# Side-chain changes in a minibinder for a T9SS sorting domain

The target is a T9SS type A sorting domain-containing protein from Bernardetia sp., and the sequence used may represent a single domain of it.

Target sequence: LLVYPNPIQDVVKVKSKDKILAIDILNVQGQVVSSVQNSNTIKLNNVAKGMYLLKVTTDKGIQTKRIVKE

The binder is an 88-residue minibinder that meets the target with two helices.

Starting sequence: MELSEEAYQEMRELILEFAAVLIERFKKNRGLKSRRQAINSFRTIFSIIYSSYAANYEPTEEDRERFRRQRERMLRRFERRLDEVERS

The predicted pose of the binder on its target:
Amino acid sequence: LLVYPNPIQDVVKVKSKDKILAIDILNVQGQVVSSVQNSNTIKLNNVAKGMYLLKVTTDKGIQTKRIVKE
Amino acid sequence: MELSEEAYQEMRELILEFAAVLIERFKKNRGLKSRRQAINSFRTIFSIIYSSYAANYEPTEEDRERFRRQRERMLRRFERRLDEVERS
Repeated sequence: LLVYPNPIQDVVKVKSKDKILAIDILNVQGQVVSSVQNSNTIKLNNVAKGMYLLKVTTDKGIQTKRIVKE
Repeated sequence: MELSEEAYQEMRELILEFAAVLIERFKKNRGLKSRRQAINSFRTIFSIIYSSYAANYEPTEEDRERFRRQRERMLRRFERRLDEVERS
């Protein structure tokens, strides 16, 4: 699972060998602040700077990563 | 797939990174309401990260027991950290 660009500013792109079904961005309180279906790209332009949980759902499972919006 | 030691430690480290941010936020805004919010946030983040790993790794009963004990230890440590912040 590749997450870019680095650094992250107003967009997150995900590259996976598996089919991406959804991308969710969660804040430190566990609330979903952005979500897309059937896409490898999610916008963060209306999301405050800080640390978030990236949750990527694929046809093979779920992967989570820490991301930081700058 | 069983929960490997590497996957277990990765899950734990991710939870701890978020816990640290919650502690730093609590340092800036203390009180009973903020304490309740921090505990609720910790429980929520813990559950989300655990569920993501469990979805991938078909945990055994031994894995579930290990995780339950770890959850209890981490919650107690998190609460102690909140108490320490309020005393400082």

The site on the target includes the strand residues Leu26, Met51, Tyr52, Leu53, Ile62, Thr64 and Arg66, and a loop carrying Val28, Gln29 and Gly30. All structures and binding effects described here are computed, not measured.

Each round changes the template, meaning the best design so far, and is judged against it. Changed residues always belong to the binder.

## Round 1: isoleucine in place of Asn56

Asn56, on helix 2, forms a hydrogen bond to the backbone of target Ile62. Isoleucine in its place likely makes the binder looser, and the template stands. The new side chain only grazes target Ile62 and Gln63. A hydrocarbon side chain cannot form a hydrogen bond, and such light contact probably fails to repay the loss.

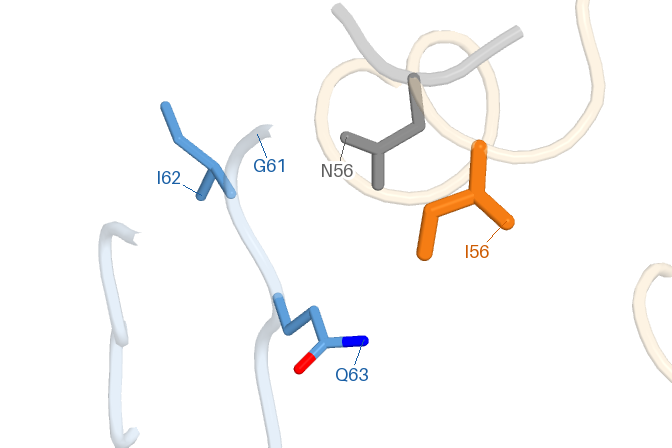
Isoleucine in place of Asn56 near target Gly61, Ile62 and Gln63, with the old side chain gray, the new one orange and target residues blue. These views use one predicted model apiece and draw its polar contacts as dashes; only those that persist from model to model count as bonds in the text.

## Round 2: tyrosine in place of Phe18

Phe18, on helix 1, lies against target Val28, Met51, Tyr52 and Leu53. The predicted effect of tyrosine here is strongly unfavorable, and the binder can no longer be placed reliably on the target. Tyrosine adds only a hydroxyl, but in this largely nonpolar patch that group may lack both room and a hydrogen-bonding partner. Phenylalanine stays.

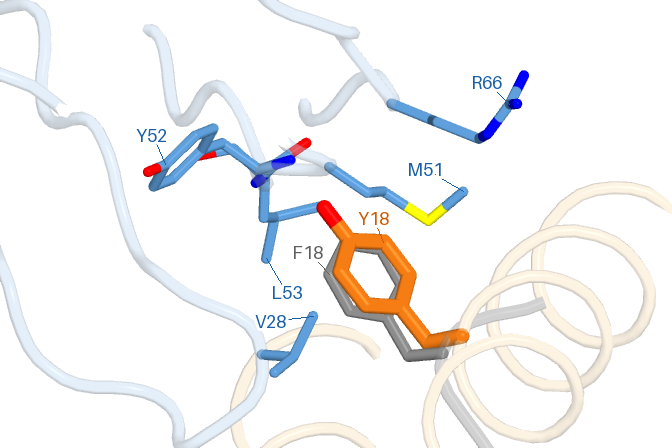
Tyrosine in place of Phe18, with target Val28, Met51, Tyr52, Leu53 and Arg66.

## Round 3: lysine in place of Gln37, alanine in place of Ser52

Both positions are on helix 2, where Gln37 has no lasting contact with the target and Ser52 rests on target Ile62. With lysine and alanine in their places, predicted affinity rises, and both enter the template.

Lys37 likewise makes no steady contact, while Ala52 keeps the contact with Ile62. Alanine favors helices and suits a nonpolar neighbor, which could explain the gain, although neither change is tested alone.

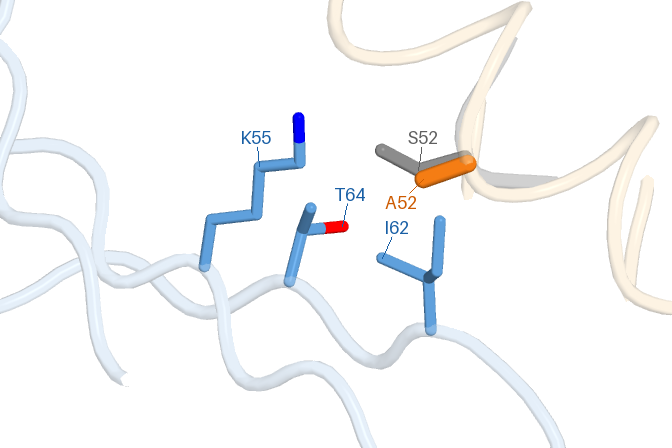
Alanine in place of Ser52, with target Lys55, Ile62 and Thr64.

## Round 4: isoleucine in place of Val21, methionine in place of Ile48

Val21, on helix 1, touches target Val28 and Met51, and Ile48, on helix 2, lies over target Gly30. With isoleucine at 21 and methionine at 48, predicted binding worsens sharply, and the pair is discarded.

No dependable bound arrangement emerges. Glycine has no side chain, so its neighbor sits close to the target backbone, where a longer methionine may not fit. The extra bulk at 21 could equally be responsible.

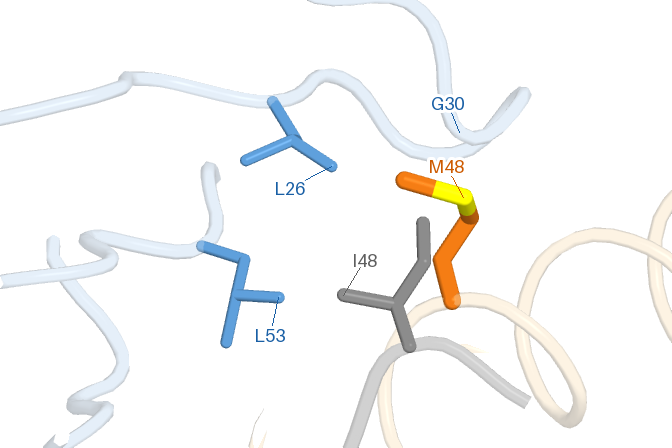
Methionine in place of Ile48, with target Leu26, Gly30 and Leu53.

## Round 5: valine in place of Ser41, leucine in place of Ile48

Ser41, on helix 2, meets target Gln29, next to the Gly30 that binder Ile48 covers. Valine at 41 with leucine at 48 is predicted to be highly unfavorable for binding, so the template stands.

The binder's position becomes uncertain. Valine is bulkier than serine, and leucine branches farther from the backbone than isoleucine, so either might spoil the fit along this loop.

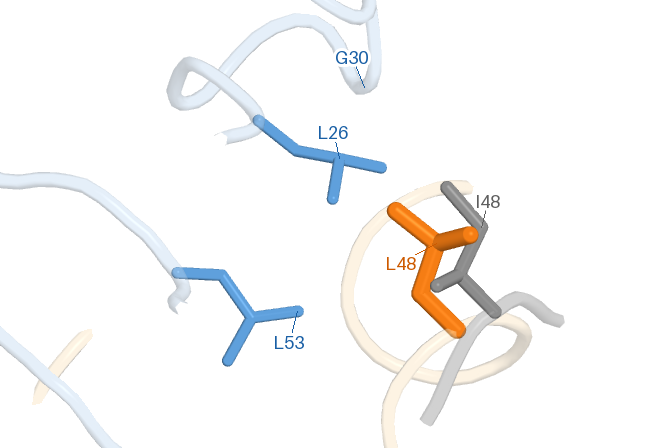
Leucine in place of Ile48, with target Leu26, Gly30 and Leu53.

## Round 6: lysine in place of Ser41, phenylalanine in place of Tyr53

Ser41 contacts target Gln29, whereas Tyr53, also on helix 2, just brushes target Thr64. Lysine and phenylalanine in their places likely make the binder much looser, and neither is kept.

Again there is no trustworthy model of the complex. Two pairs that enlarge residue 41 have now fared poorly, suggesting limited room there, though the accompanying changes may contribute.

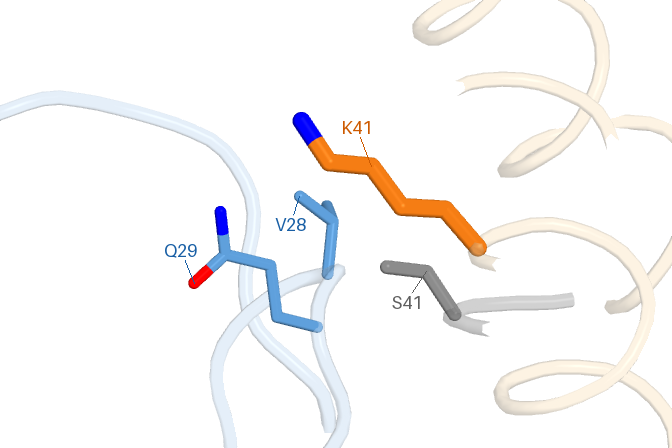
Lysine in place of Ser41, with target Val28 and Gln29.

## Round 7: tyrosine in place of Phe18, leucine in place of Tyr53

Phe18 covers the target patch around Met51, and Tyr53 lightly touches target Thr64. The computed effect of tyrosine at 18 with leucine at 53 is very unfavorable, and the template is unchanged.

The complex is too uncertain for contacts to be read. Tyrosine at 18 had this effect alone, so little can be learned about the leucine.

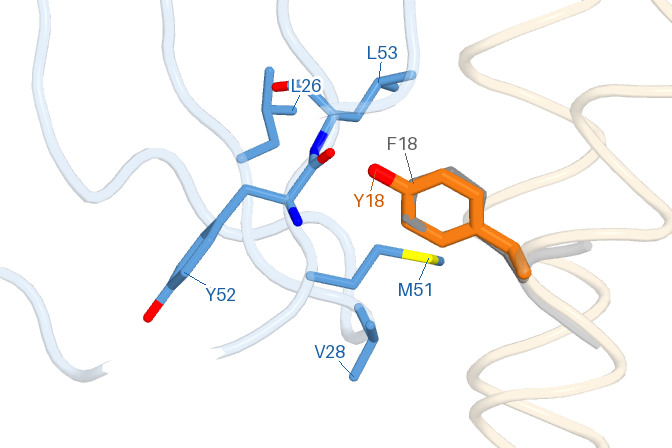
Tyrosine in place of Phe18, with target Leu26, Val28, Met51, Tyr52 and Leu53.

## Round 8: threonine in place of Val21, tyrosine in place of Arg25

Val21 and Arg25, a turn apart on helix 1, both contact target Val28, and Val21 also reaches target Met51. When threonine and tyrosine replace them, predicted affinity falls, and the pair is set aside.

Each new residue keeps its predecessor's partners, so the contacts alone do not explain the decline. Threonine's hydroxyl may be poorly suited to nonpolar neighbors, or the rigid tyrosine may fit less well than flexible arginine.

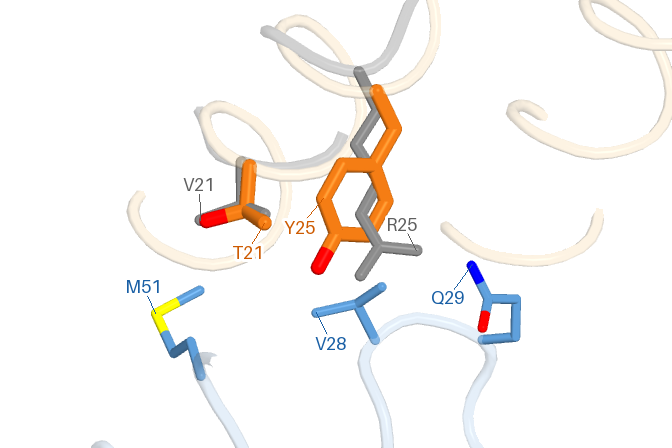
Threonine in place of Val21 and tyrosine in place of Arg25, with target Val28, Gln29 and Met51.

## Round 9: phenylalanine in place of Leu14, methionine in place of Ala52

Leu14, on helix 1, nestles against target Leu53, Thr64 and Arg66, while Ala52 meets target Ile62. With phenylalanine at 14 and methionine at 52, modelled binding worsens greatly, and both are dropped.

No convincing placement is found. Both changes add volume where the surfaces already meet, so crowding at either position is plausible.

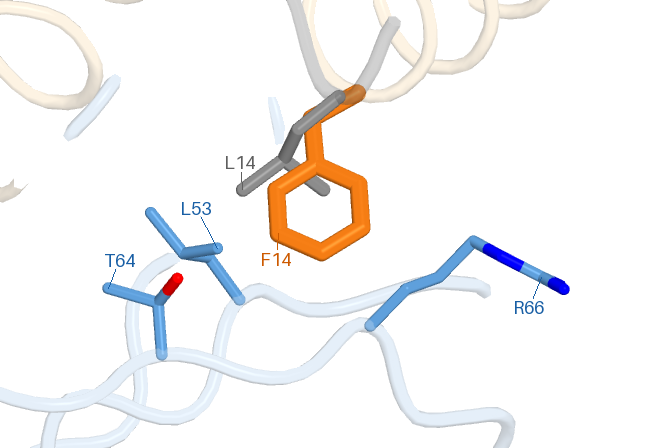
Phenylalanine in place of Leu14, with target Leu53, Thr64 and Arg66.

## Round 10: alanine in place of Val21

Val21 sits against target Val28 and Met51. Alanine here is predicted to be favorable for binding and joins the template.

Ala21 retains the contact with Met51, and binder Ile45 gains one with target Gly30. The smaller side chain may let the helices settle more snugly, and alanine also suits a helix better than valine does. Both ideas are consistent with the poor results for pairs containing isoleucine or threonine here, which branch as valine does.

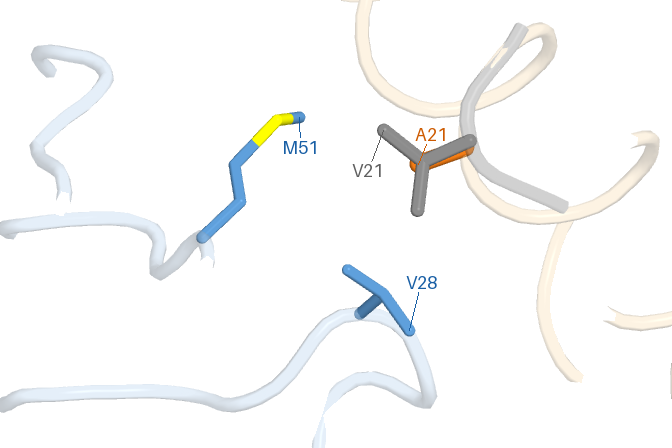
Alanine in place of Val21, with target Val28 and Met51.

## Round 11: alanine in place of Leu32, methionine in place of Pro59

Neither Leu32, on helix 2, nor Pro59, in a loop, touches the target consistently. Alanine and methionine in their places likely make the binder tighter, and both are carried forward.

The new residues also lack steady target contacts, so the interface offers no explanation. An effect on the binder's own fold is possible.

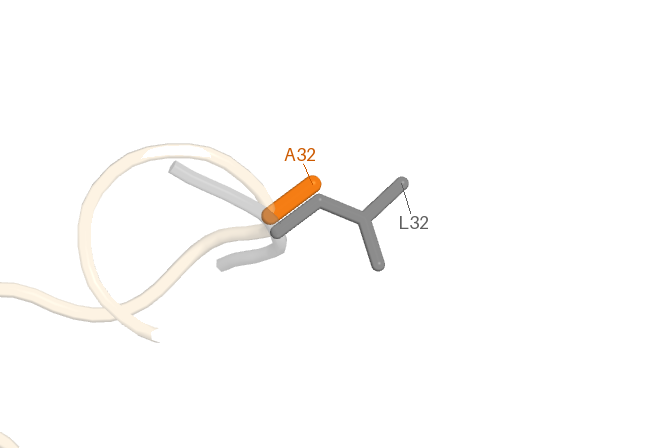
Alanine in place of Leu32, with no target residue near enough to show.

## Round 12: tyrosine in place of Glu17, serine in place of Asn56

Glu17, on helix 1, lies against target Arg66, and Asn56 hydrogen-bonds to the backbone of target Ile62. The predicted effect of tyrosine at 17 with serine at 56 is strongly unfavorable, so the template stands.

Tyr17 still meets Arg66 and Ser56 preserves the hydrogen bond, but binder Ala21 loses target Met51. The bulky ring or the shorter serine may shift the binder; the contacts do not account for so large a drop.

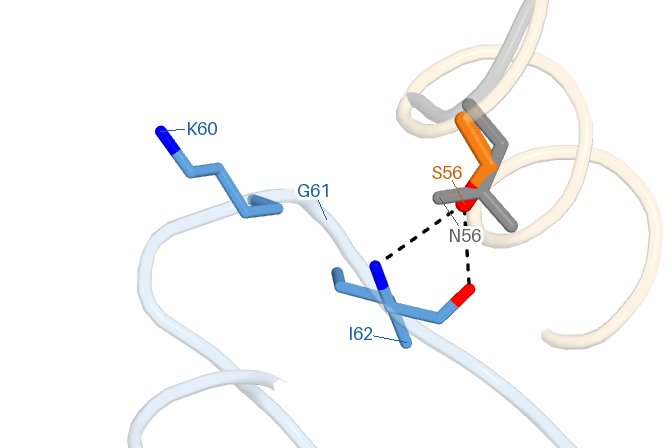
Serine in place of Asn56, with target Lys60, Gly61 and Ile62.

## Round 13: valine in place of Ile48, alanine in place of Tyr53

In this template, Ile48 contacts target Leu26 and Gly30, and Tyr53 skims target Thr64. With valine and alanine in their places, predicted affinity roughly holds, and the template is retained.

Val48 touches target Leu26 and Leu53, binder Ile49 loses its contact with Leu53, and Ala53 has no steady partner. The ring at 53 seems dispensable. Valine shares isoleucine's branching near the backbone, perhaps explaining why this pair fares better than those with methionine or leucine at 48.

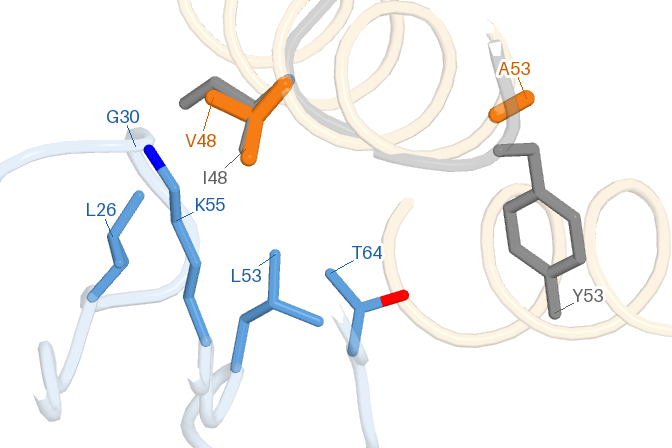
Valine in place of Ile48 and alanine in place of Tyr53, with target Leu26, Gly30, Leu53, Lys55 and Thr64.

## Round 14: isoleucine in place of Glu17

Glu17 rests against target Arg66. With isoleucine in its place, computed binding is about level, and glutamate stays. Ile17 touches both Arg66 and target Met51, while binder Ala21 loses Met51. One nonpolar contact may simply offset another, and a negative charge appears unnecessary here.

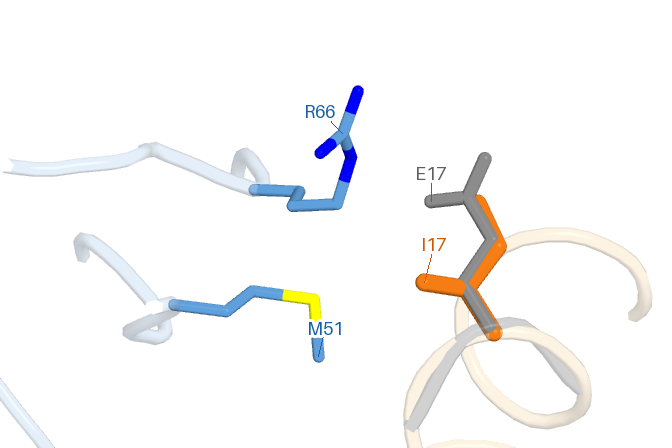
Isoleucine in place of Glu17, with target Met51 and Arg66.

## Round 15: aspartate in place of Asn29, alanine in place of Tyr50

Asn29, in a binder loop, and Tyr50, on helix 2, make no persistent contact with the target. Aspartate and alanine in their places are predicted to be favorable for binding, and both enter the template.

Neither new residue engages the target steadily. The benefit may come indirectly, through the binder's shape or charge, and cannot be assigned to either change.

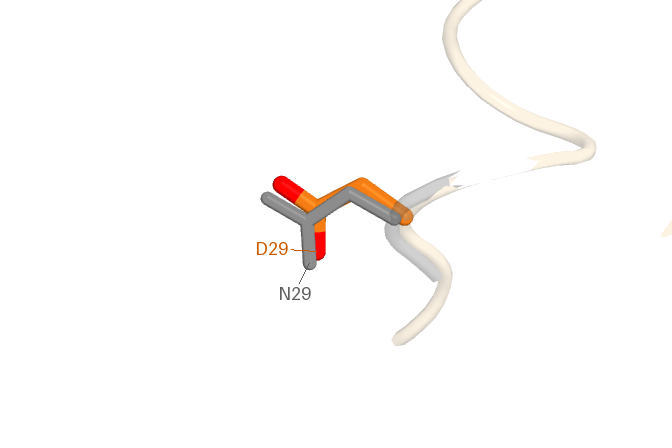
Aspartate in place of Asn29, with no target residue close enough to draw.

## Round 16: tyrosine in place of Phe18, valine in place of Ile49

Phe18 now contacts target Val28, Met51, Tyr52, Leu53 and Arg66, and Ile49, on helix 2, also touches Leu53. Tyrosine at 18 with valine at 49 likely makes the binder far looser, and the template stands.

As with each earlier tyrosine at 18, the binder has no reliable placement. The hydroxyl is probably sufficient cause, which masks any effect of valine.

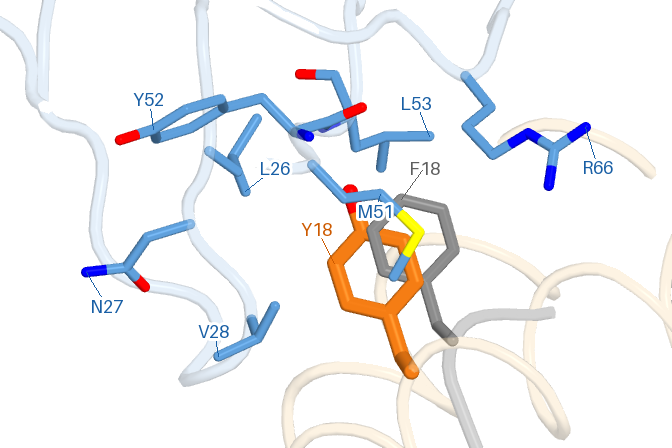
Tyrosine in place of Phe18, with target residues including Val28, Met51, Tyr52, Leu53 and Arg66.

## Round 17: arginine in place of Glu17, glycine in place of Ser41

Glu17 forms a salt bridge with target Arg66 in this template, and Ser41 meets target Gln29. The predicted effect of arginine at 17 with glycine at 41 is essentially neutral, and the pair is not adopted.

Arg17 still lies against Arg66 despite their like charges, and Gly41 only brushes target Val28 and Gln29. Binder Lys37 gains contact with Gln29, while binder Ala21 loses target Met51. The salt bridge seems to matter little, though gains and losses could be cancelling.

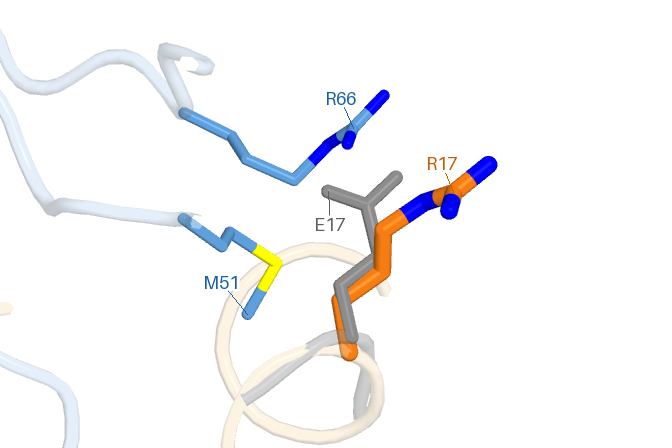
Arginine in place of Glu17, with target Met51 and Arg66.

## The resulting design

The best design is the template from round 15, which differs from the start at Ala21, Asp29, Ala32, Lys37, Ala50, Ala52 and Met59. It is predicted to bind far better than the starting design, and its interface is modelled with confidence.

Final sequence: MELSEEAYQEMRELILEFAAALIERFKKDRGAKSRRKAINSFRTIFSIIASAYAANYEMTEEDRERFRRQRERMLRRFERRLDEVERS

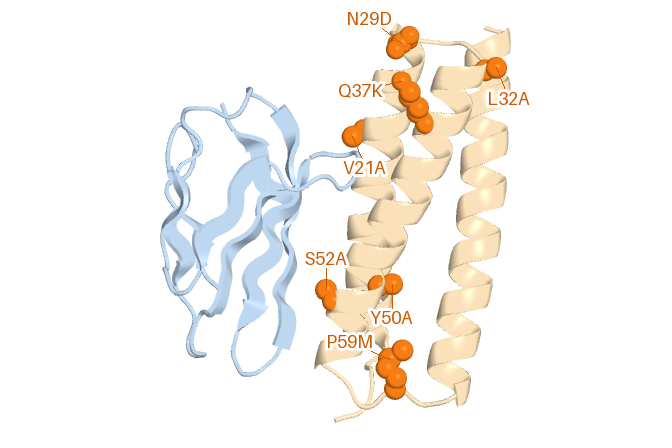
The final complex, with the target pale blue, the binder pale orange and the side chains that differ from the start as orange spheres.

## What the target wants from a binder

The predictions favor a close-fitting, largely nonpolar face. On helix 1, phenylalanine at 18 covers target Val28, Met51, Tyr52 and Leu53, flanked by leucines at 14 and 22, and alanine is preferred to valine at 21. Position 17, beside target Arg66, accepts glutamate or isoleucine, and arginine in the pair tested.

On helix 2, Thr44, Ile45 and Ile48 cover target Gly30, and Ile49 meets target Leu53. The models lean toward a small residue at 41, isoleucine or possibly valine at 48, and alanine at 52. Beside target Ile62, they favor keeping the backbone hydrogen bond from Asn56.

The clearest changes to avoid are tyrosine at 18 and isoleucine at 56. Added bulk at 14, 21, 41 or 52, methionine or leucine at 48, and tyrosine at 17 are also suspect, although these appear only in pairs. Positions outside the interface deserve attention too, since two predicted gains arise entirely from residues with no steady target contact.